The target is a bacterial polymerase nucleotidyl transferase domain-containing protein, or possibly one domain of it.

Target sequence: MKKTPNISLKEIEKYSREIAEKFHPEQIILFGSHAYGEATPDSDVDLLVVMEFVGRPVDKSYEIRRSTKSPFPLDLLVRRPSDLQRRIELGDFFLKEIMERGKVLL

Starting antibody Fv, numbered sequentially along each chain: VH: QVQLVQSGAEVKKPGASVKVSCKASGYTFDEYDMNWVRQAPGQGLEWIGVIQIEVARTWLDQKFKDRVTITVDKSTSTAYMELSSLRSEDTAVYYCARSGDQGNYLAYWGQGTLVTVSS VL: EIVLTQSPATLSLSPGERATLSCRASESLQYITKDFVNWFQQKPGQPPKLLIHAASTLASGVPSRFSGSGSGTDFTLTISSLEPEDFAVYFCQQSYKIPLTFGGGTKVEIK

All structures and binding outcomes here are computer predictions, not lab measurements.

The first trial makes heavy-chain R57K + light-chain S95Q, and the modelled complex seems more loosely bound. Lys57 keeps arginine's salt bridges to target Asp46 and Asp75 but gives up its packing on target Phe94. Gln95 gains a hydrogen bond to the target's Leu90 backbone, while heavy-chain Gln52 and Asn104 lose theirs, which may outweigh the gain. The starting design stays.

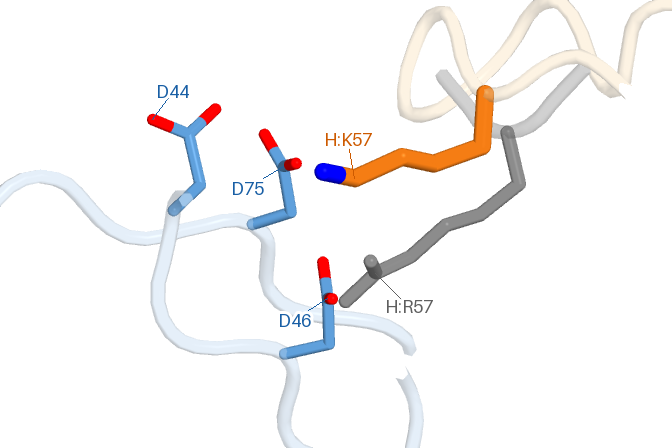
Heavy-chain R57K near target Asp46 and Asp75, with the old binder overlaid on the new pose, the old side chain gray, the new one orange and target residues blue. Throughout, dashed lines are the polar contacts of just the one model drawn; the text goes by what most predictions agree on, which may be fewer bonds.

With light-chain I98W + L100V, the binder's predicted hold on the target loosens sharply. Ile98 and Leu100 both rested against target Phe93, and the variant has no reliable placement. A bulky ring beside a shortened side chain may spoil that hydrophobic fit.

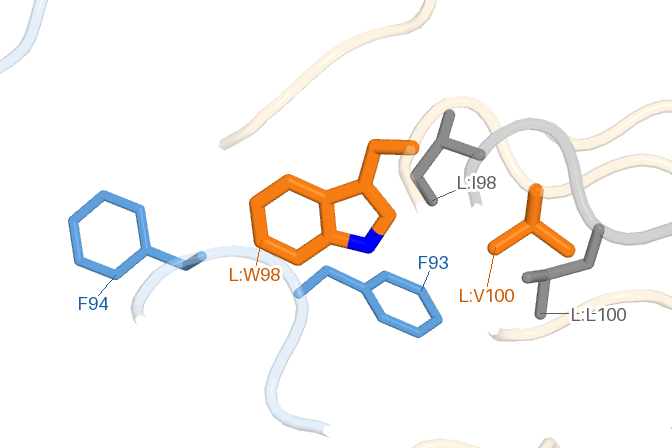
Light-chain I98W + L100V with target Phe93 and Phe94.

Once heavy-chain D33N + Q52L + R57K and light-chain I98L are made, the binder is predicted to bind more loosely. Leu52 trades a hydrogen bond to target Asp92 for packing on Phe94, and Lys57 loses all of arginine's steady contacts, salt bridges included. Those polar losses are a plausible cause, since Leu98 still meets target Phe93 and position 33 has no steady contact either way.

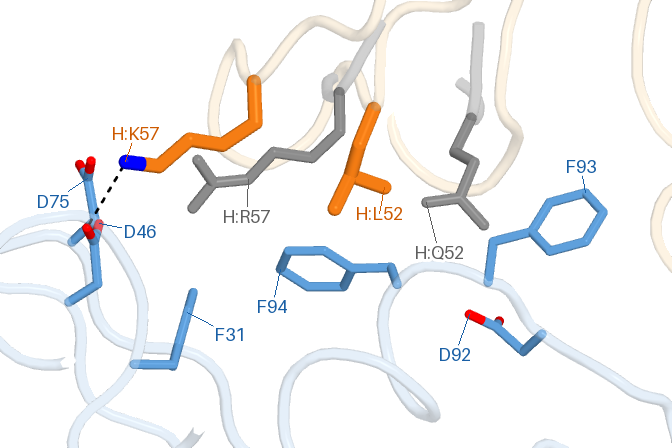
Heavy-chain R57K + Q52L among target Asp46, Asp75, Asp92 and Phe94.

The heavy-chain R57K + light-chain K34R change seems to help predicted binding. Arg34 lies against target Leu90, which lysine only grazed. Lys57 keeps the Phe94 contact without the salt bridges, while heavy-chain Gln52, Glu54 and Val55 settle against target Phe94, Leu77 and Asp75 respectively. The added packing may explain the gain, though neither change is tested alone. Both carry forward into the best design so far.

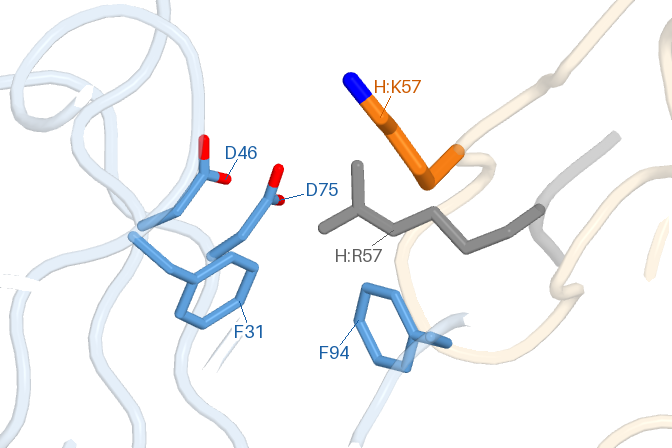
Heavy-chain R57K with target Phe31, Asp46, Asp75 and Phe94.

With heavy-chain E54D + light-chain S95F, affinity will probably fall steeply. Glu54, in CDR-H2, formed a salt bridge with target Arg79 and leaned on Leu77. Aspartate has the same charge but is one carbon shorter, and it hardly reaches Arg79. Phe95 finds target Gly91 and the pose shifts, so lost reach and added bulk are both suspects.

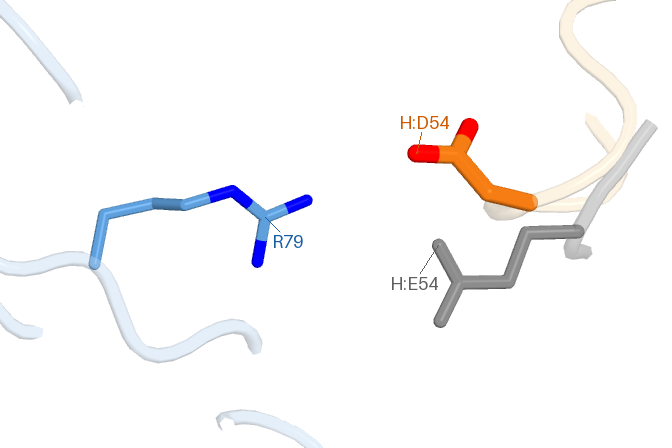
Heavy-chain E54D beside target Arg79, with the old binder overlaid on the new pose.

Binding-wise, the heavy-chain D101H + light-chain L100P variant is predicted to be badly impaired. His101 keeps the backbone hydrogen bond to target Arg87, and Pro100 still meets Phe93, so their own contacts explain little. Elsewhere, heavy-chain Val55 and Lys57 come off target Phe94. Proline's rigid backbone may distort CDR-L3.

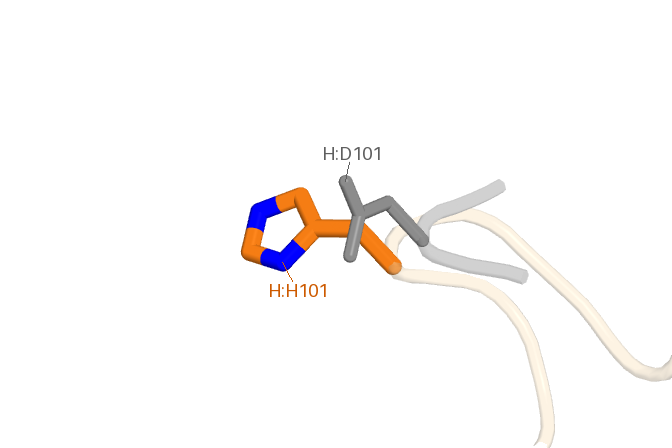
Heavy-chain D101H, with no target residue close enough to be drawn.

With heavy-chain Q52L + D101G + Q102D and light-chain F36S, the modelled complex seems far more loosely bound. Gly101 preserves the backbone bond to target Arg87, and Asp102 gains contact with Leu90. However, the small Ser36 cannot cover target Leu90 and Gly91 as phenylalanine did, and Leu52, along with heavy-chain Val55 and Lys57, retreats from Phe94. Thinner packing in both places is a likely cost.

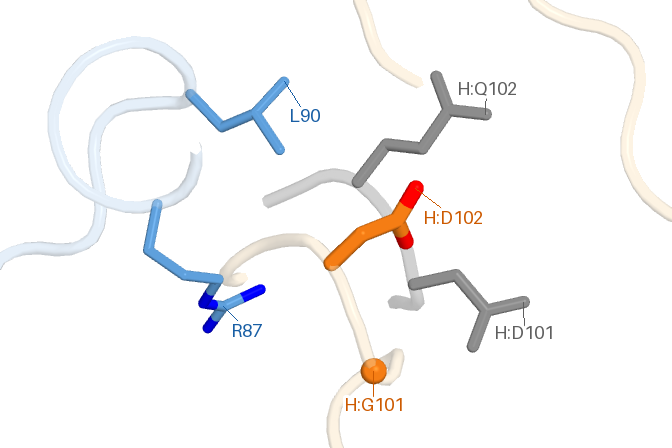
Heavy-chain D101G + Q102D near target Arg87 and Leu90.

With light-chain S95R + L100I, the predicted hold weakens greatly. Arg95 reaches much further than serine and hydrogen bonds to the target backbone at Leu90 and Gly91. Yet Ile100 loses leucine's contact with target Phe93, and heavy-chain Asn104 comes off the same ring. New hydrogen bonds apparently do not make up for uncovering it.

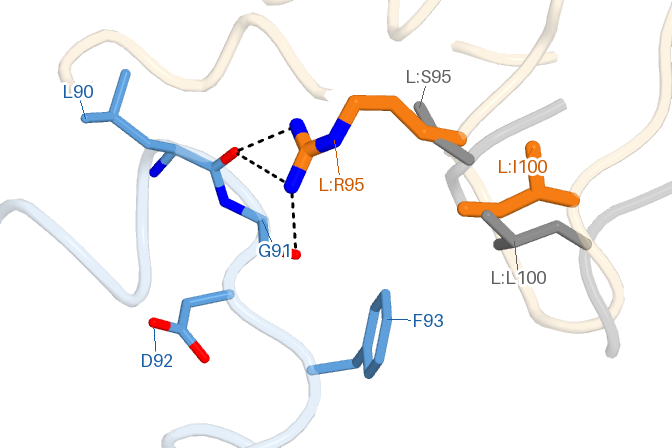
Light-chain S95R + L100I with target Leu90, Gly91 and Phe93.

Once heavy-chain G103S and light-chain Y31K + I32L + K97Y are made, the binder is expected to bind much more loosely. Tyr31, in CDR-L1, lay against target Glu89, whereas lysine finds no steady partner despite its complementary charge. Leu32 keeps its Glu89 contact, and Ser103 and Tyr97 add nothing firm. Losing the tyrosine ring may matter, as may light-chain Leu100 slipping off target Phe93.

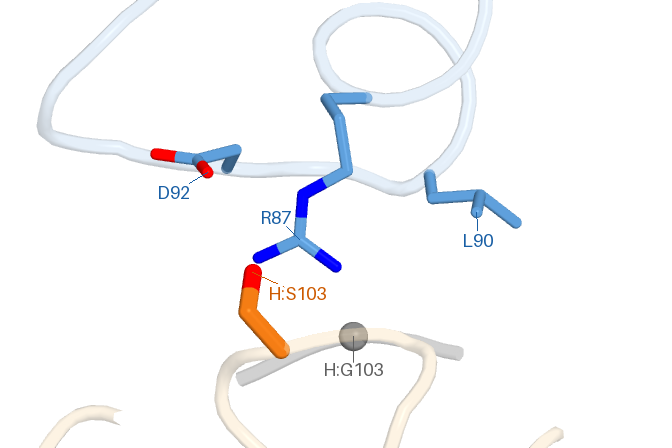
Heavy-chain G103S near target Arg87, Leu90 and Asp92.

The heavy-chain Q52M + light-chain I32L change seems to help in the model. Gln52 lay against target Phe94, while the flexible, nonpolar methionine spans both Phe94 and Leu77, a natural match for this greasy patch. Leu32 meets target Glu89 as isoleucine did. Heavy-chain Lys57 also regains its salt bridge to target Asp46, and Trp59 packs against the target's Glu97. Both changes join the best design so far.

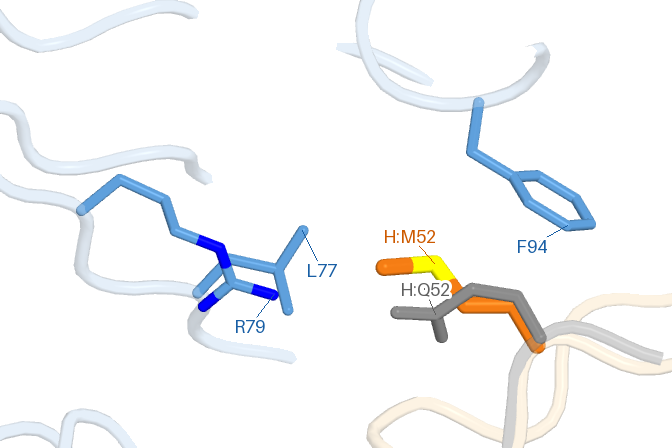
Heavy-chain Q52M with target Leu77, Arg79 and Phe94.

With heavy-chain N104S and light-chain Y31L + L32Y + F36Y, affinity will probably drop a long way. Asn104 hydrogen bonded to the target's Gly91 backbone and touched Phe93, while the light-chain residues covered target Glu89, Leu90, Gly91 and Lys96. The variant cannot be placed with confidence, so the cause stays unclear.

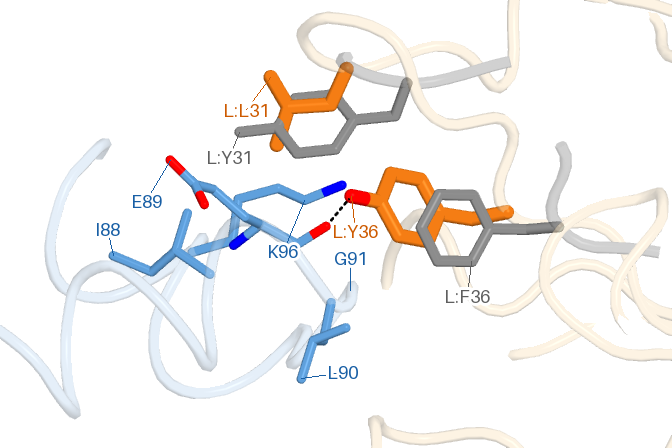
Light-chain F36Y + Y31L near target Glu89, Leu90, Gly91 and Lys96.

Binding-wise, the heavy-chain M52D + light-chain K97E variant is predicted to be much worse. Asp52 leaves target Leu77 and only brushes Phe94, and neighboring heavy-chain residues lose packing too. Position 97 remains at the fringe of target Phe93. A short, charged side chain probably suits the hydrophobic patch far less well than methionine.

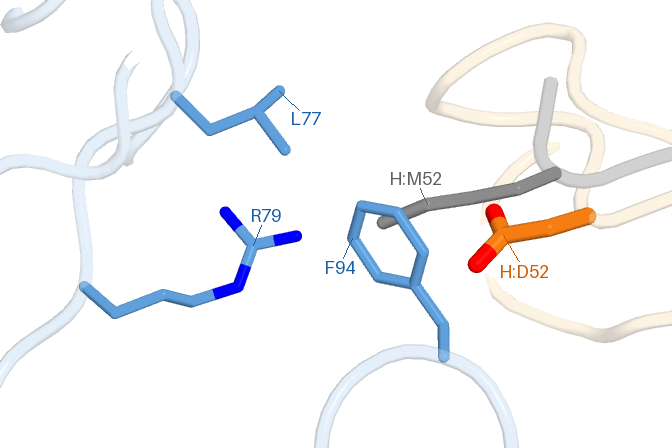
Heavy-chain M52D with target Leu77, Arg79 and Phe94.

With heavy-chain V50F + light-chain S95D, the modelled complex seems more loosely bound. Val50 hardly met the target, and Phe50 now reaches its Phe93, while Asp95 stays as peripheral as serine. But heavy-chain Met52 and Glu54 both lift off target Leu77, suggesting that the larger ring gains its contact at their expense.

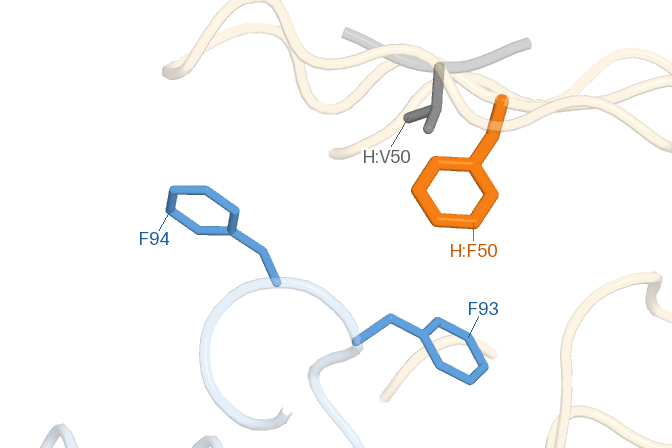
Heavy-chain V50F beside target Phe93 and Phe94.

With heavy-chain T28L + V55N + Q102P and light-chain F36V, the predicted hold loosens. Leu28 and Pro102 gain contacts with target Arg56 and Leu90 respectively. The polar Asn55, though, keeps only target Asp75 and drops Leu77, and Val36 loses phenylalanine's cover of target Leu90 and Gly91. Heavy-chain Asn104 also loses its hydrogen bond. The new contacts seem not to repay these losses.

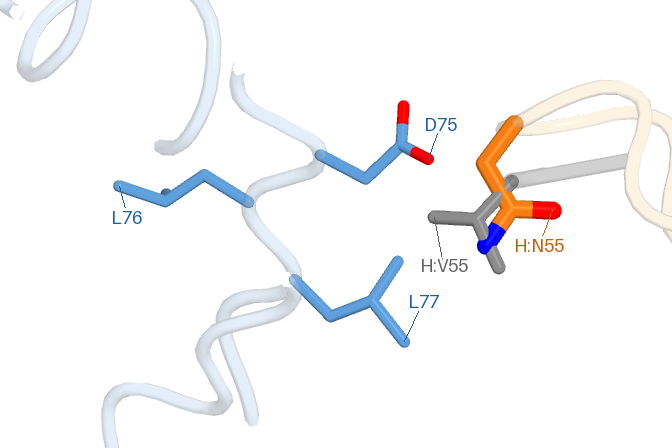
Heavy-chain V55N near target Asp75 and Leu77.

Once heavy-chain V55I and light-chain F36H + S95D + Y96R are made, the binder is predicted to bind more tightly. Isoleucine keeps valine's contacts with target Asp75 and Leu77 and, with its extra carbon, reaches Phe31. Light-chain Tyr31 gains a hydrogen bond to the target's Ile88 backbone, and light-chain Arg34 returns to Leu90. These gains may offset the rest: His36 makes less contact than phenylalanine, Asp95 remains peripheral, and Arg96 sits near the like-charged target Lys96. No single change can take the credit, and all carry forward.

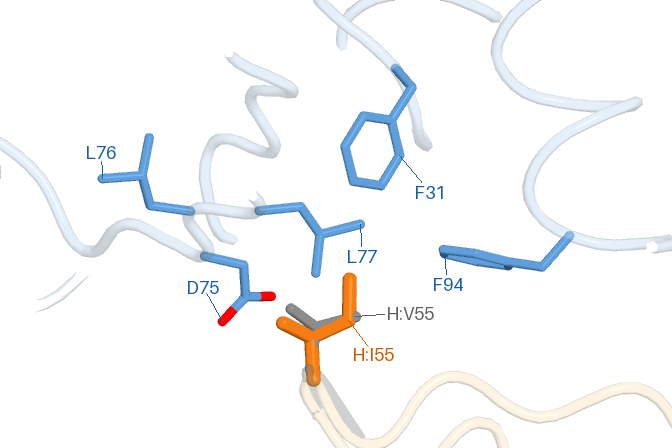
Heavy-chain V55I with target Phe31, Asp75 and Leu77.

This design is the overall best, with a confidently modelled interface and far better predicted binding than the start. It carries heavy-chain Q52M + V55I + R57K and light-chain I32L + K34R + F36H + S95D + Y96R.

Final sequence: VH: QVQLVQSGAEVKKPGASVKVSCKASGYTFDEYDMNWVRQAPGQGLEWIGVIMIEIAKTWLDQKFKDRVTITVDKSTSTAYMELSSLRSEDTAVYYCARSGDQGNYLAYWGQGTLVTVSS VL: EIVLTQSPATLSLSPGERATLSCRASESLQYLTRDHVNWFQQKPGQPPKLLIHAASTLASGVPSRFSGSGSGTDFTLTISSLEPEDFAVYFCQQDRKIPLTFGGGTKVEIK

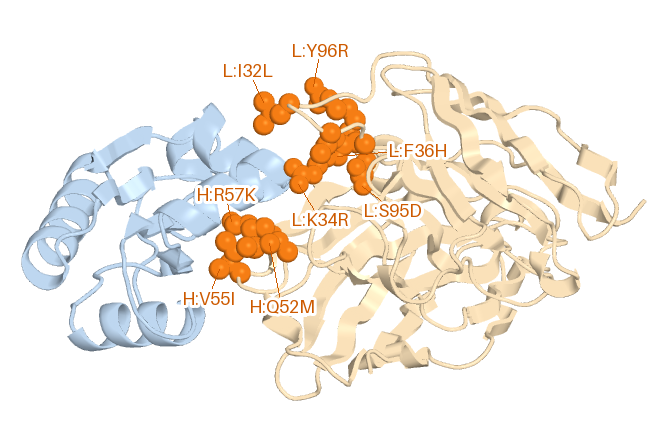
The whole final complex, with the target pale blue, the binder pale orange and side chains that differ from the start as orange spheres.

The predictions favor close nonpolar cover of target Phe93, Phe94 and Leu77. On the heavy chain, that means methionine at 52 and isoleucine at 55 over the patch around target Leu77, with Trp59 and Asn104 against Phe93. Light-chain Ile98 and Leu100 complete that cover, and every variant replacing Leu100 fares much worse, though always alongside another change.

Around this core, the predictions favor a full-length glutamate at heavy-chain 54 for target Arg79, a positive side chain at 57 for target Asp46, and hydrogen bonds from heavy-chain 101 and 104 to target Arg87 and Gly91. Along target Ile88 to Gly91, they favor tyrosine at light-chain 31, leucine at 32 and arginine at 34.

They argue against short or polar replacements near target Leu77, extra bulk crowding Phe93, and small side chains at light-chain 36. Since the changes come in groups, these preferences are inferences, but a new contact often fails to pay when existing packing is lost with it.